# Designing a minibinder against a phage P1-related protein

Our target is a bacterial protein known as phage P1-related protein.

Target sequence: MNTPPELIAFAGFDSWNDYENEIYAIYLETVVNANLLFLNTPVKVRFRPTTKDKAFGFWHLISEAADQNNKDEDDRLPDLKRCERIRWVAWCITNAHQAGFLYWENQRGRETHVVIWAEHLDFVVILAKRKTDLDEKYYLLKTAYCLREHTKRKLRKEY

Starting minibinder, 65 residues: MTEEEKKFRKVARKVAKKKGIPYSEELQKLLESMFFGRRPPKKTTKKMRKAVRDFLKQYLEVLKE

The predicted pose of the binder on its target:
């Protein structure tokens, strides 16, 4: 079984702002600027619009909207378990073919998503299948999250 | 309740007392959703979100005590 990358614990930092900036730097290093591939196909992120000079995709990766019925990109609440696991996102994508991972496609309205599940770690990454204007295939990183027990049973049935 | 959750609640009460933050059940549930990855409330008030931000500023100092 593959050992996951280190957790980036909030407790080790001097301030929330320092923690947020470090998590973002890791996101840039491992996701944005790493030429990330899922099964030899590029994985891209949504960068714009930015909030506090940080990418749209970053905020959707580590936080939730404060009002689910009136989403405000400037007013999101962090999820520390997702923040701690920022290195796990790229790690799951690049290792999805290895033992301990499950991946499959799931139709979500007009979009096809790829679900990548690090089964024994209760962690999931969601990609959307996309094409460029030149019909070139790529994936868009949508989100990642920790599984709860009831969600895990539902997800296994979907597989 | 896990030992991690018990420790968090002790630290959180200290933080709230130090900052003069009213420590309601609603605030406790919101903070625990953030720290333990639980389902967040569907809607929160601006006052609660400010309380969370004030909490985060003080949390690290209290944790090191």
């Amino acid at each position: 079984m593959n050992t996951p990358p280190e957790l980036i614990a909030f407790a080790g930092f001097d301030s929330w702002n320092d923690y947020e900036n470090e998590i973002y730097a890791i996101y840039l290093e491992t996701v944005v600027n790493a030429n990330l591939l899922f099964l030899n196909t590029p994985v891209k992120v949504r960068f714009r619009p930015t909030t506090k000079d940080k990418a749209f995709g970053f905020w959707h990766l580590i936080s939730e909207a404060a009002d689910q019925n009136n989403k405000d990109e400037d007013d999101r609440l962090p999820d520390l378990k997702r923040c701690e696991r920022i290195r796990w996102v790229a790690w799951c994508i690049t290792n999805a073919h290895q033992a301990g991972f499950l991946y499959w496609e799931n139709q979500r309205g007009r979009e096809t998503h790829v679900v990548i599940w690090a089964e024994h770690l209760d962690f999931v990454v969601i990609l959307a299948k996309r094409k460029t204007d030149l019909d070139e295939k790529y994936y868009l990183l949508k989100t990642a999250y920790c599984l709860r027990e009831h969600t895990k049973r539902k997800l296994r049935k979907e597989y | 309740m896990t030992e991690e959750e018990k420790k968090f609640r002790k630290v959180a009460r200290k933080v709230a007392k130090k900052k003069g933050i009213p420590y309601s059940e609603e605030l406790q549930k919101l903070l625990e959703s953030m720290f333990f990855g639980r389902r967040p409330p569907k809607k929160t008030t601006k006052k609660m979100r400010k309380a969370v931000r004030d909490f985060l500023k003080q949390y690290l100092e209290v944790l090191k005590e």

Every structure and binding effect we discuss is computed, and none is measured.

## Design 1: G37Y and R39D

The G37Y/R39D variant is one to drop, predicted to bind far worse than the starting design, our first reference. In the binder's loop, G37 makes a backbone hydrogen bond to target R148, which R39 only grazes. The variant has no reliable placement on the target. Perhaps the loop needs glycine's flexibility or dislikes the charge reversal; we cannot separate the two.

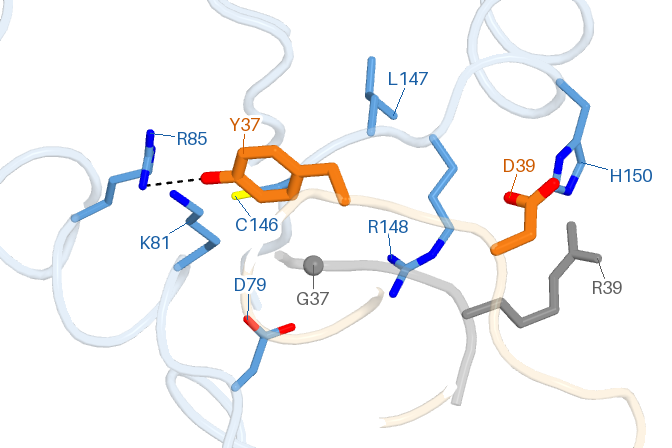
G37Y and R39D, with old side chains gray, new ones orange, and target residues, including D79, K81 and R148, blue. These views use one predicted model apiece and draw its polar contacts as dashes; some don't hold up in repeat predictions, and the text doesn't count them.

## Design 2: P40E and K64R

Variant P40E/K64R behaves as an improved binder in the prediction, and becomes the reference. On binder helix 3, position 64 trades a salt bridge with target D14 for hydrogen bonds to the backbone of target A11 and F13, a job that suits arginine's broad, hydrogen-donating tip.

In the loop, P40 rests against target E64, whereas E40 puts like charges together. Elsewhere, binder R49, V52 and R53 gain contacts at target D75 and L77, while binder K42, K43 and L63 lose theirs. The gains may outweigh the repulsion, but neither substitution earns the credit alone.

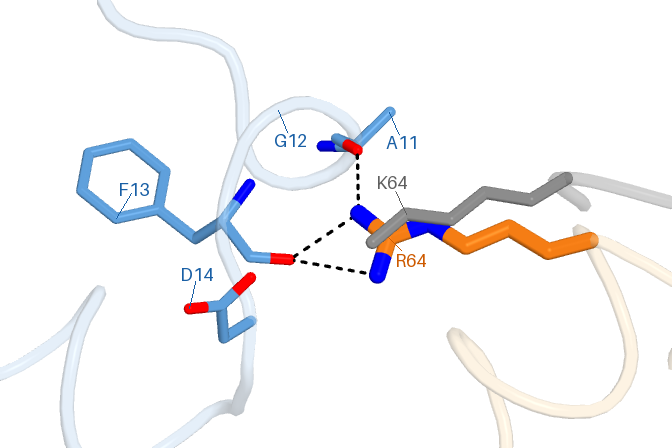
K64R beside target A11, G12, F13 and D14.

## Design 3: K18R and E61K

Against the target, K18R with E61K makes for a better predicted binder than the reference, so we carry both forward. These positions, on binder helices 1 and 3, have no lasting contact with the target before or after. The binder becomes more positive, but the contacts do not explain the gain.

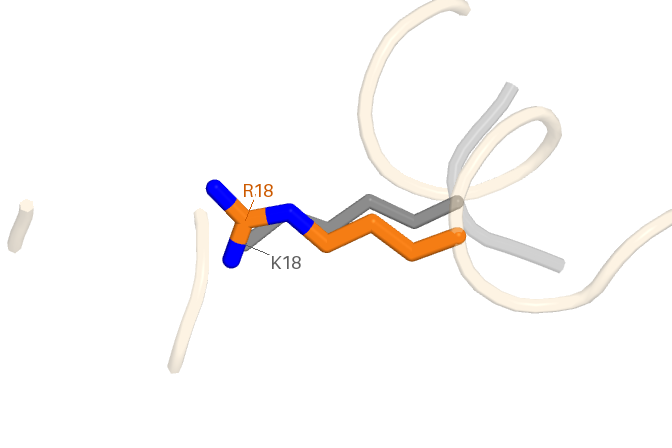
K18R, with no target residue near enough to draw.

## Design 4: K46H and L56F

K46H with L56F appears highly detrimental to predicted binding, and the reference stands. Both sit on binder helix 3, where K46 brushes target D75 and L56 nestles against target F10 and W16. The variant yields no trustworthy complex. A rigid ring may fit that aromatic patch less well than leucine, although K46H could also be responsible.

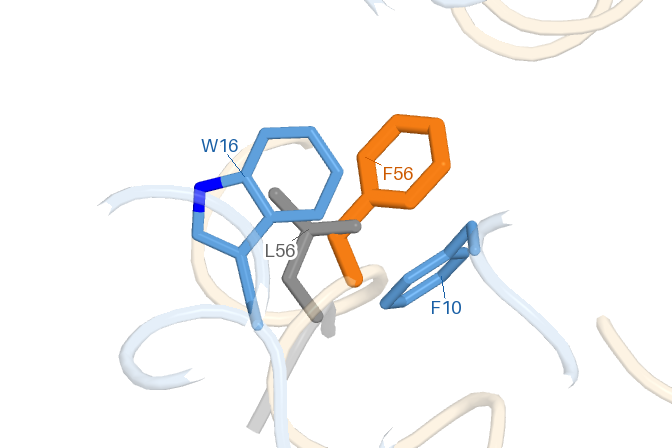
L56F beside target F10 and W16.

## Design 5: K46N and L60Y

In mutant K46N/L60Y, predicted binding is greatly diminished, so we keep the reference. There, binder K46 only skims target D75, but L60, further along helix 3, lies against target F10, A11, D14 and S15. The variant's position is too uncertain to read contacts from. Tyrosine may be too bulky here, though this design, like the previous one, also removes K46.

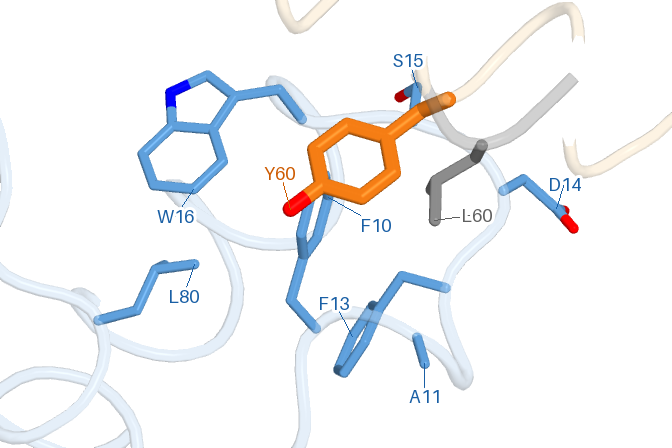
L60Y, with the variant overlaid on the earlier design's pose, near target F10, A11, D14 and S15.

## Design 6: A16F and E40L

The thing to know about A16F with E40L is that the pair strengthens the modelled interaction, giving us a new reference. Position 16, on binder helix 1, makes no stable target contact either way. In the loop, E40 hardly meets target E64, A66 and L77, while L40 settles against E64. Binder K42 and K43 regain target Q68 and D67, although binder L30 and G37 lose their contacts.

Leucine can lie along a glutamate's carbon chain without repelling its charge. That is a plausible explanation, but we cannot exclude a contribution from A16F.

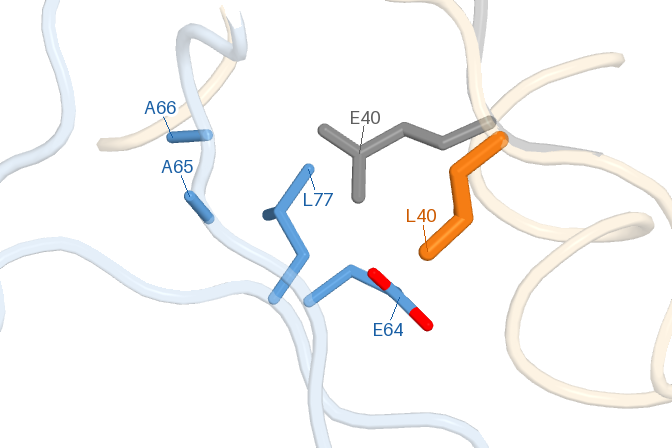
E40L among target E64, A65, A66 and L77.

## Design 7: R39Q and L63F

The R39Q/L63F variant gets dropped, with computed binding far below the reference. Loop position 39 still grazes target R148, and position 63 on helix 3 still leans on target A11. Elsewhere, binder T44 and R49 lose contacts with target A66, and binder K42 stops packing against target Q68, while binder L40 and R64 gain contacts. A loosened hold around A66 may matter, but these shifts hardly explain so large a loss.

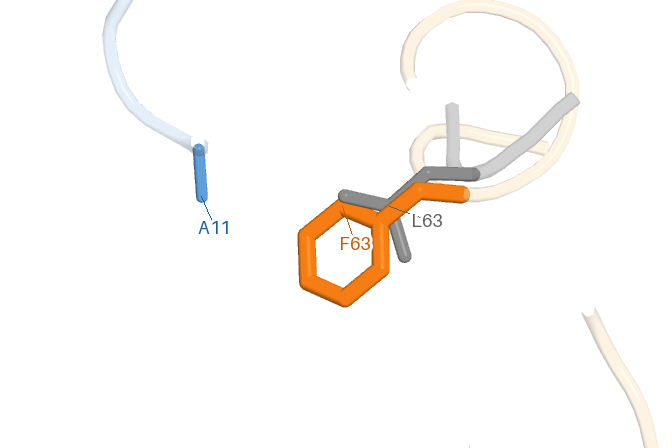
L63F beside target A11.

## Design 8: T44S

Variant T44S behaves as a severely compromised binder in the prediction, and the reference stays. In the binder's loop, T44 hydrogen-bonds to the backbone of target A66 through both backbone and side chain. With serine, no convincing bound arrangement emerges.

Notice that this substitution comes alone, keeps the hydroxyl and removes just a methyl group. We can infer that threonine's branched shape matters, perhaps by orienting the loop for those bonds.

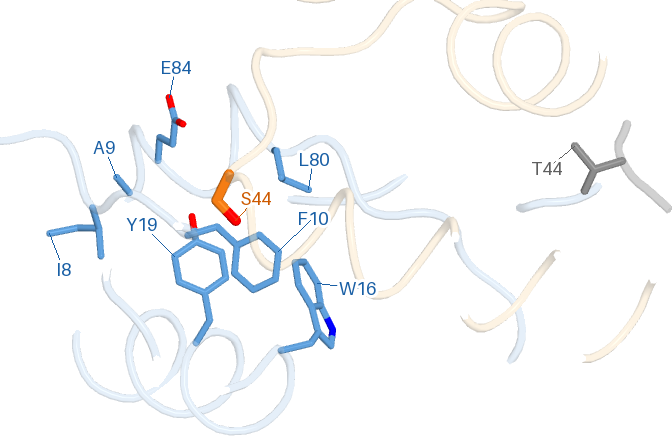
T44S, with the variant overlaid on the earlier design's pose and target residues including F10, W16, Y19 and L80 drawn.

## Design 9: R39M and L63A

Against the target, R39M with L63A makes for a far worse predicted binder, so neither is kept. In the reference, binder R39 brushes target R148 and binder L63 covers target A11; the variant cannot be placed with confidence. Methionine removes a loop charge and alanine removes hydrophobic surface from helix 3, and either could be costly.

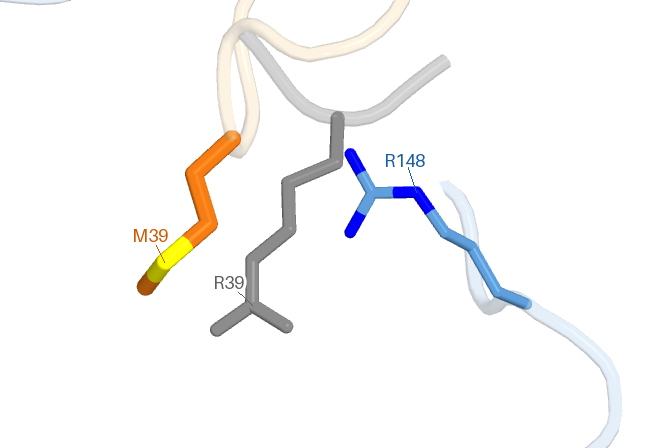
R39M, with the variant overlaid on the earlier design's pose, and target R148.

## Design 10: K43R and L60I

K43R with L60I appears detrimental to predicted binding, and the reference holds. Loop position 43 rests on target D67 with either side chain. On helix 3, I60 keeps target F10, A11 and D14 but loses leucine's contacts with F13 and S15, while binder R64 gains a salt bridge to target D14. Isoleucine branches nearer the backbone and may cover this surface less well, though K43R is not cleared.

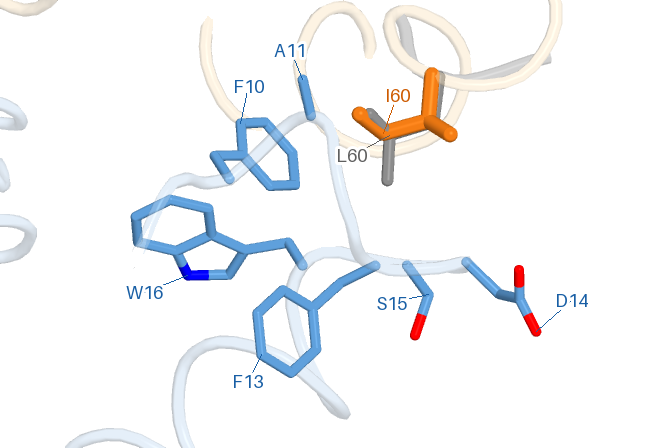
L60I with target F10, A11, F13, D14, S15 and W16.

## Design 11: V52A

In mutant V52A, predicted binding is enhanced, and this becomes the reference. On binder helix 3, V52 has no persistent target contact in the outgoing reference, and A52 only just reaches target L77. But look at the neighbours: binder L30, M34 and R49 all gain packing against L77, while binder K42 and K43 release target Q68 and D67.

The smaller side chain may let the binder close around that target leucine. Alanine also suits a helix better than valine does.

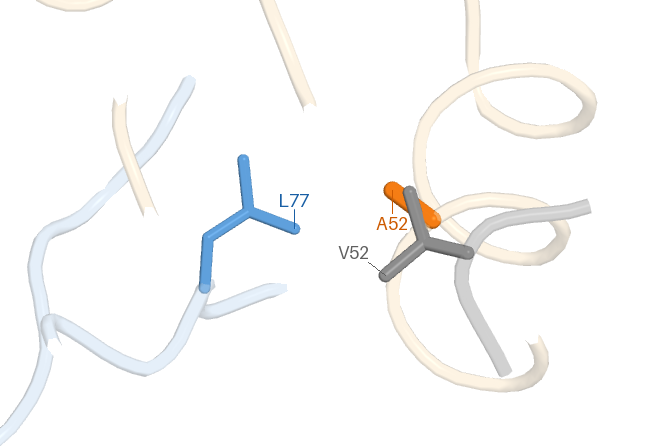
V52A beside target L77.

## Design 12: M34W and L60I

The thing to know about M34W with L60I is that the pair greatly weakens the modelled interaction, leaving the reference in place. On binder helix 2, M34 lies against target L77 and P78 and shares a backbone hydrogen bond with target L80. Binder L60 meets target F10 and S15. The variant finds no dependable fit.

L60I accompanies a milder loss in design 10, so we might suspect tryptophan's bulk, but the backgrounds differ.

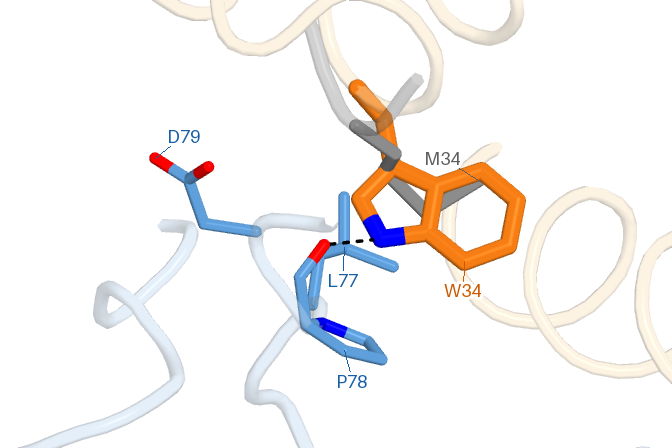
M34W beside target L77, P78 and D79.

## Design 13: M34Y and L60P

The M34Y/L60P variant is a discard, expected to bind far worse than the reference. We get no credible complex to compare with binder M34's packing at target L77 and P78, or binder L60's at target F10 and S15. Tyrosine replaces a flexible chain with a stiff ring, and proline interrupts helical hydrogen bonding. Either could spoil the fit.

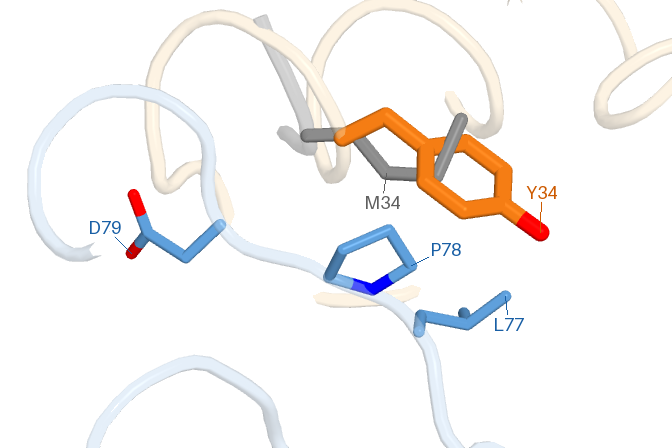
M34Y beside target L77, P78 and D79.

## Design 14: F35M

Variant F35M behaves as roughly equivalent to the reference in predicted binding, and is not carried forward. On binder helix 2, F35 touches target F10 and L80. M35 keeps only L80, while binder L40 picks up target L77. The ring seems dispensable when another sizeable hydrophobic side chain takes its place.

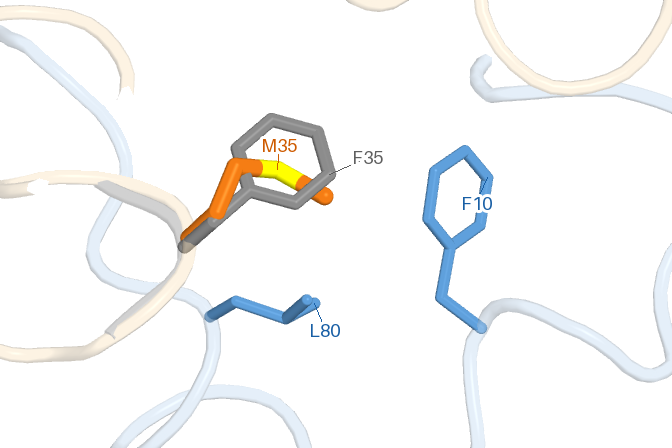
F35M with target F10 and L80.

## Design 15: R53N and R64L

Against the target, R53N with R64L makes for a far worse predicted binder, and we retain the reference. On binder helix 3, position 53 exchanges its salt bridge with target D75 for a hydrogen bond to the backbone of target R76. L64 touches target F10, but its side chain cannot supply arginine's hydrogen bonds to target A11 and F13.

Binder L30, F35 and L56 also lose packing, and binder K57 reaches target W16 while nearing the like charge of target K52. The arginines may help align the helix, though we cannot divide the blame.

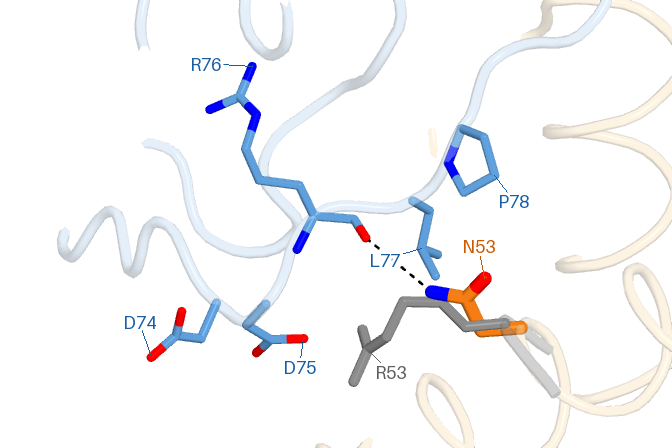
R53N beside target D74, D75, R76, L77 and P78.

## Design 16: R39K and L60P

R39K with L60P appears strongly detrimental to computed binding, so the reference is unchanged. In the binder's loop, K39 preserves the positive charge and the faint touch on target R148. P60 keeps target F10 but loses S15. Binder F35 also loses target F10, and binder R64 its bond to target F13, despite new packing by binder L40, L56 and K57. Proline distorting helix 3 is a likely cause, yet every design replacing R39 also fares badly.

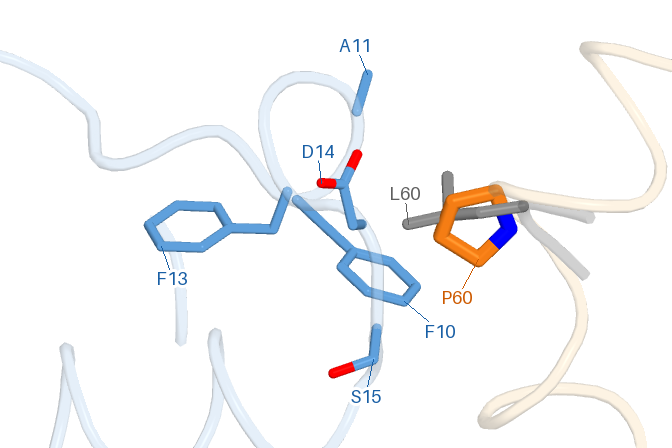
L60P with target F10, A11, F13, D14 and S15.

## Design 17: R49I and R53Y

In mutant R49I/R53Y, predicted binding is sharply diminished, and the reference remains. Both arginines on binder helix 3 form salt bridges with target D75, and R49 also lies against target A66 and L77. Neither replacement holds a target contact. The binder shifts, and its F35, L40 and L56 lose packing, which suggests that charge pairing at D75 helps position the whole interface.

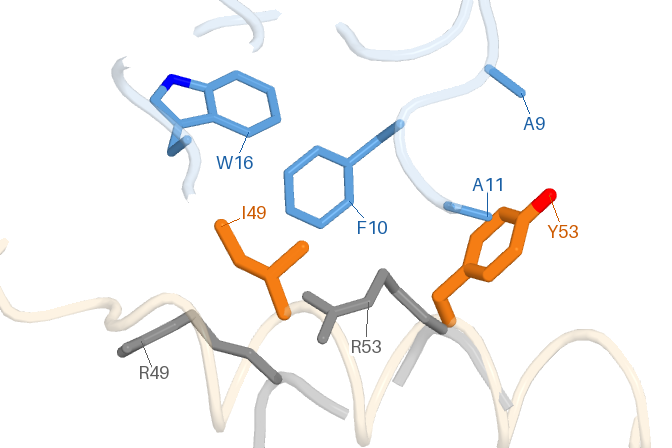
R49I and R53Y, with the old binder overlaid on the new pose and target A9, F10, A11 and W16 drawn.

## The final design and what the target wants

Our best overall is design 11, predicted to bind far better than the start, with a confidently modelled interface. It carries A16F, K18R, P40L, V52A, E61K and K64R.

Final sequence: MTEEEKKFRKVARKVFKRKGIPYSEELQKLLESMFFGRRLPKKTTKKMRKAARDFLKQYLKVLRE

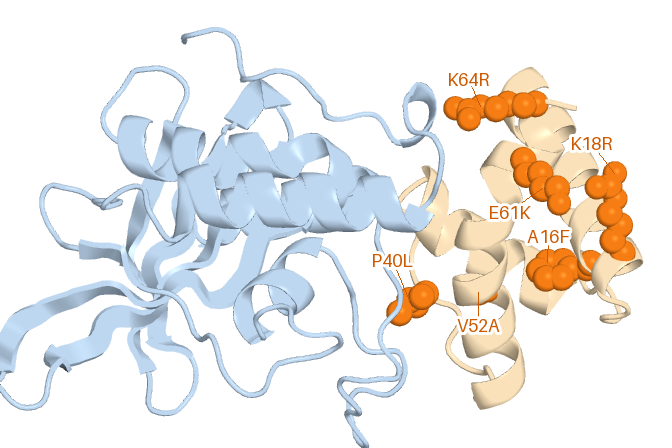
The whole final complex, with the target pale blue, the binder pale orange, and side chains that differ from the start as orange spheres.

So what do the predictions favor? First, hydrophobic side chains that fit. Binder L30 and M34 gather at target L77, with a small alanine at binder position 52. Binder F35, L56, Y59 and L60 cover the patch around target F10, W16, P78 and L80, and methionine serves about equally at 35.

Next, they favor long, positive hydrogen-bond donors: binder R49 and R53 at target D75, and binder R64 at the backbone of target A11 and F13. In the binder's loop, they favor glycine at 37 near target R148, uncharged leucine at 40 against target E64, and threonine at 44. Keeping R39 and K46 is prudent despite their faint contacts, as is keeping L63.

Finally, the predictions argue against serine at binder position 44, aromatic rings at 34, 56 or 60, isoleucine or proline at 60, and removing the interface arginines. Apart from T44S, those warnings come from paired substitutions, so we hold each as an inference.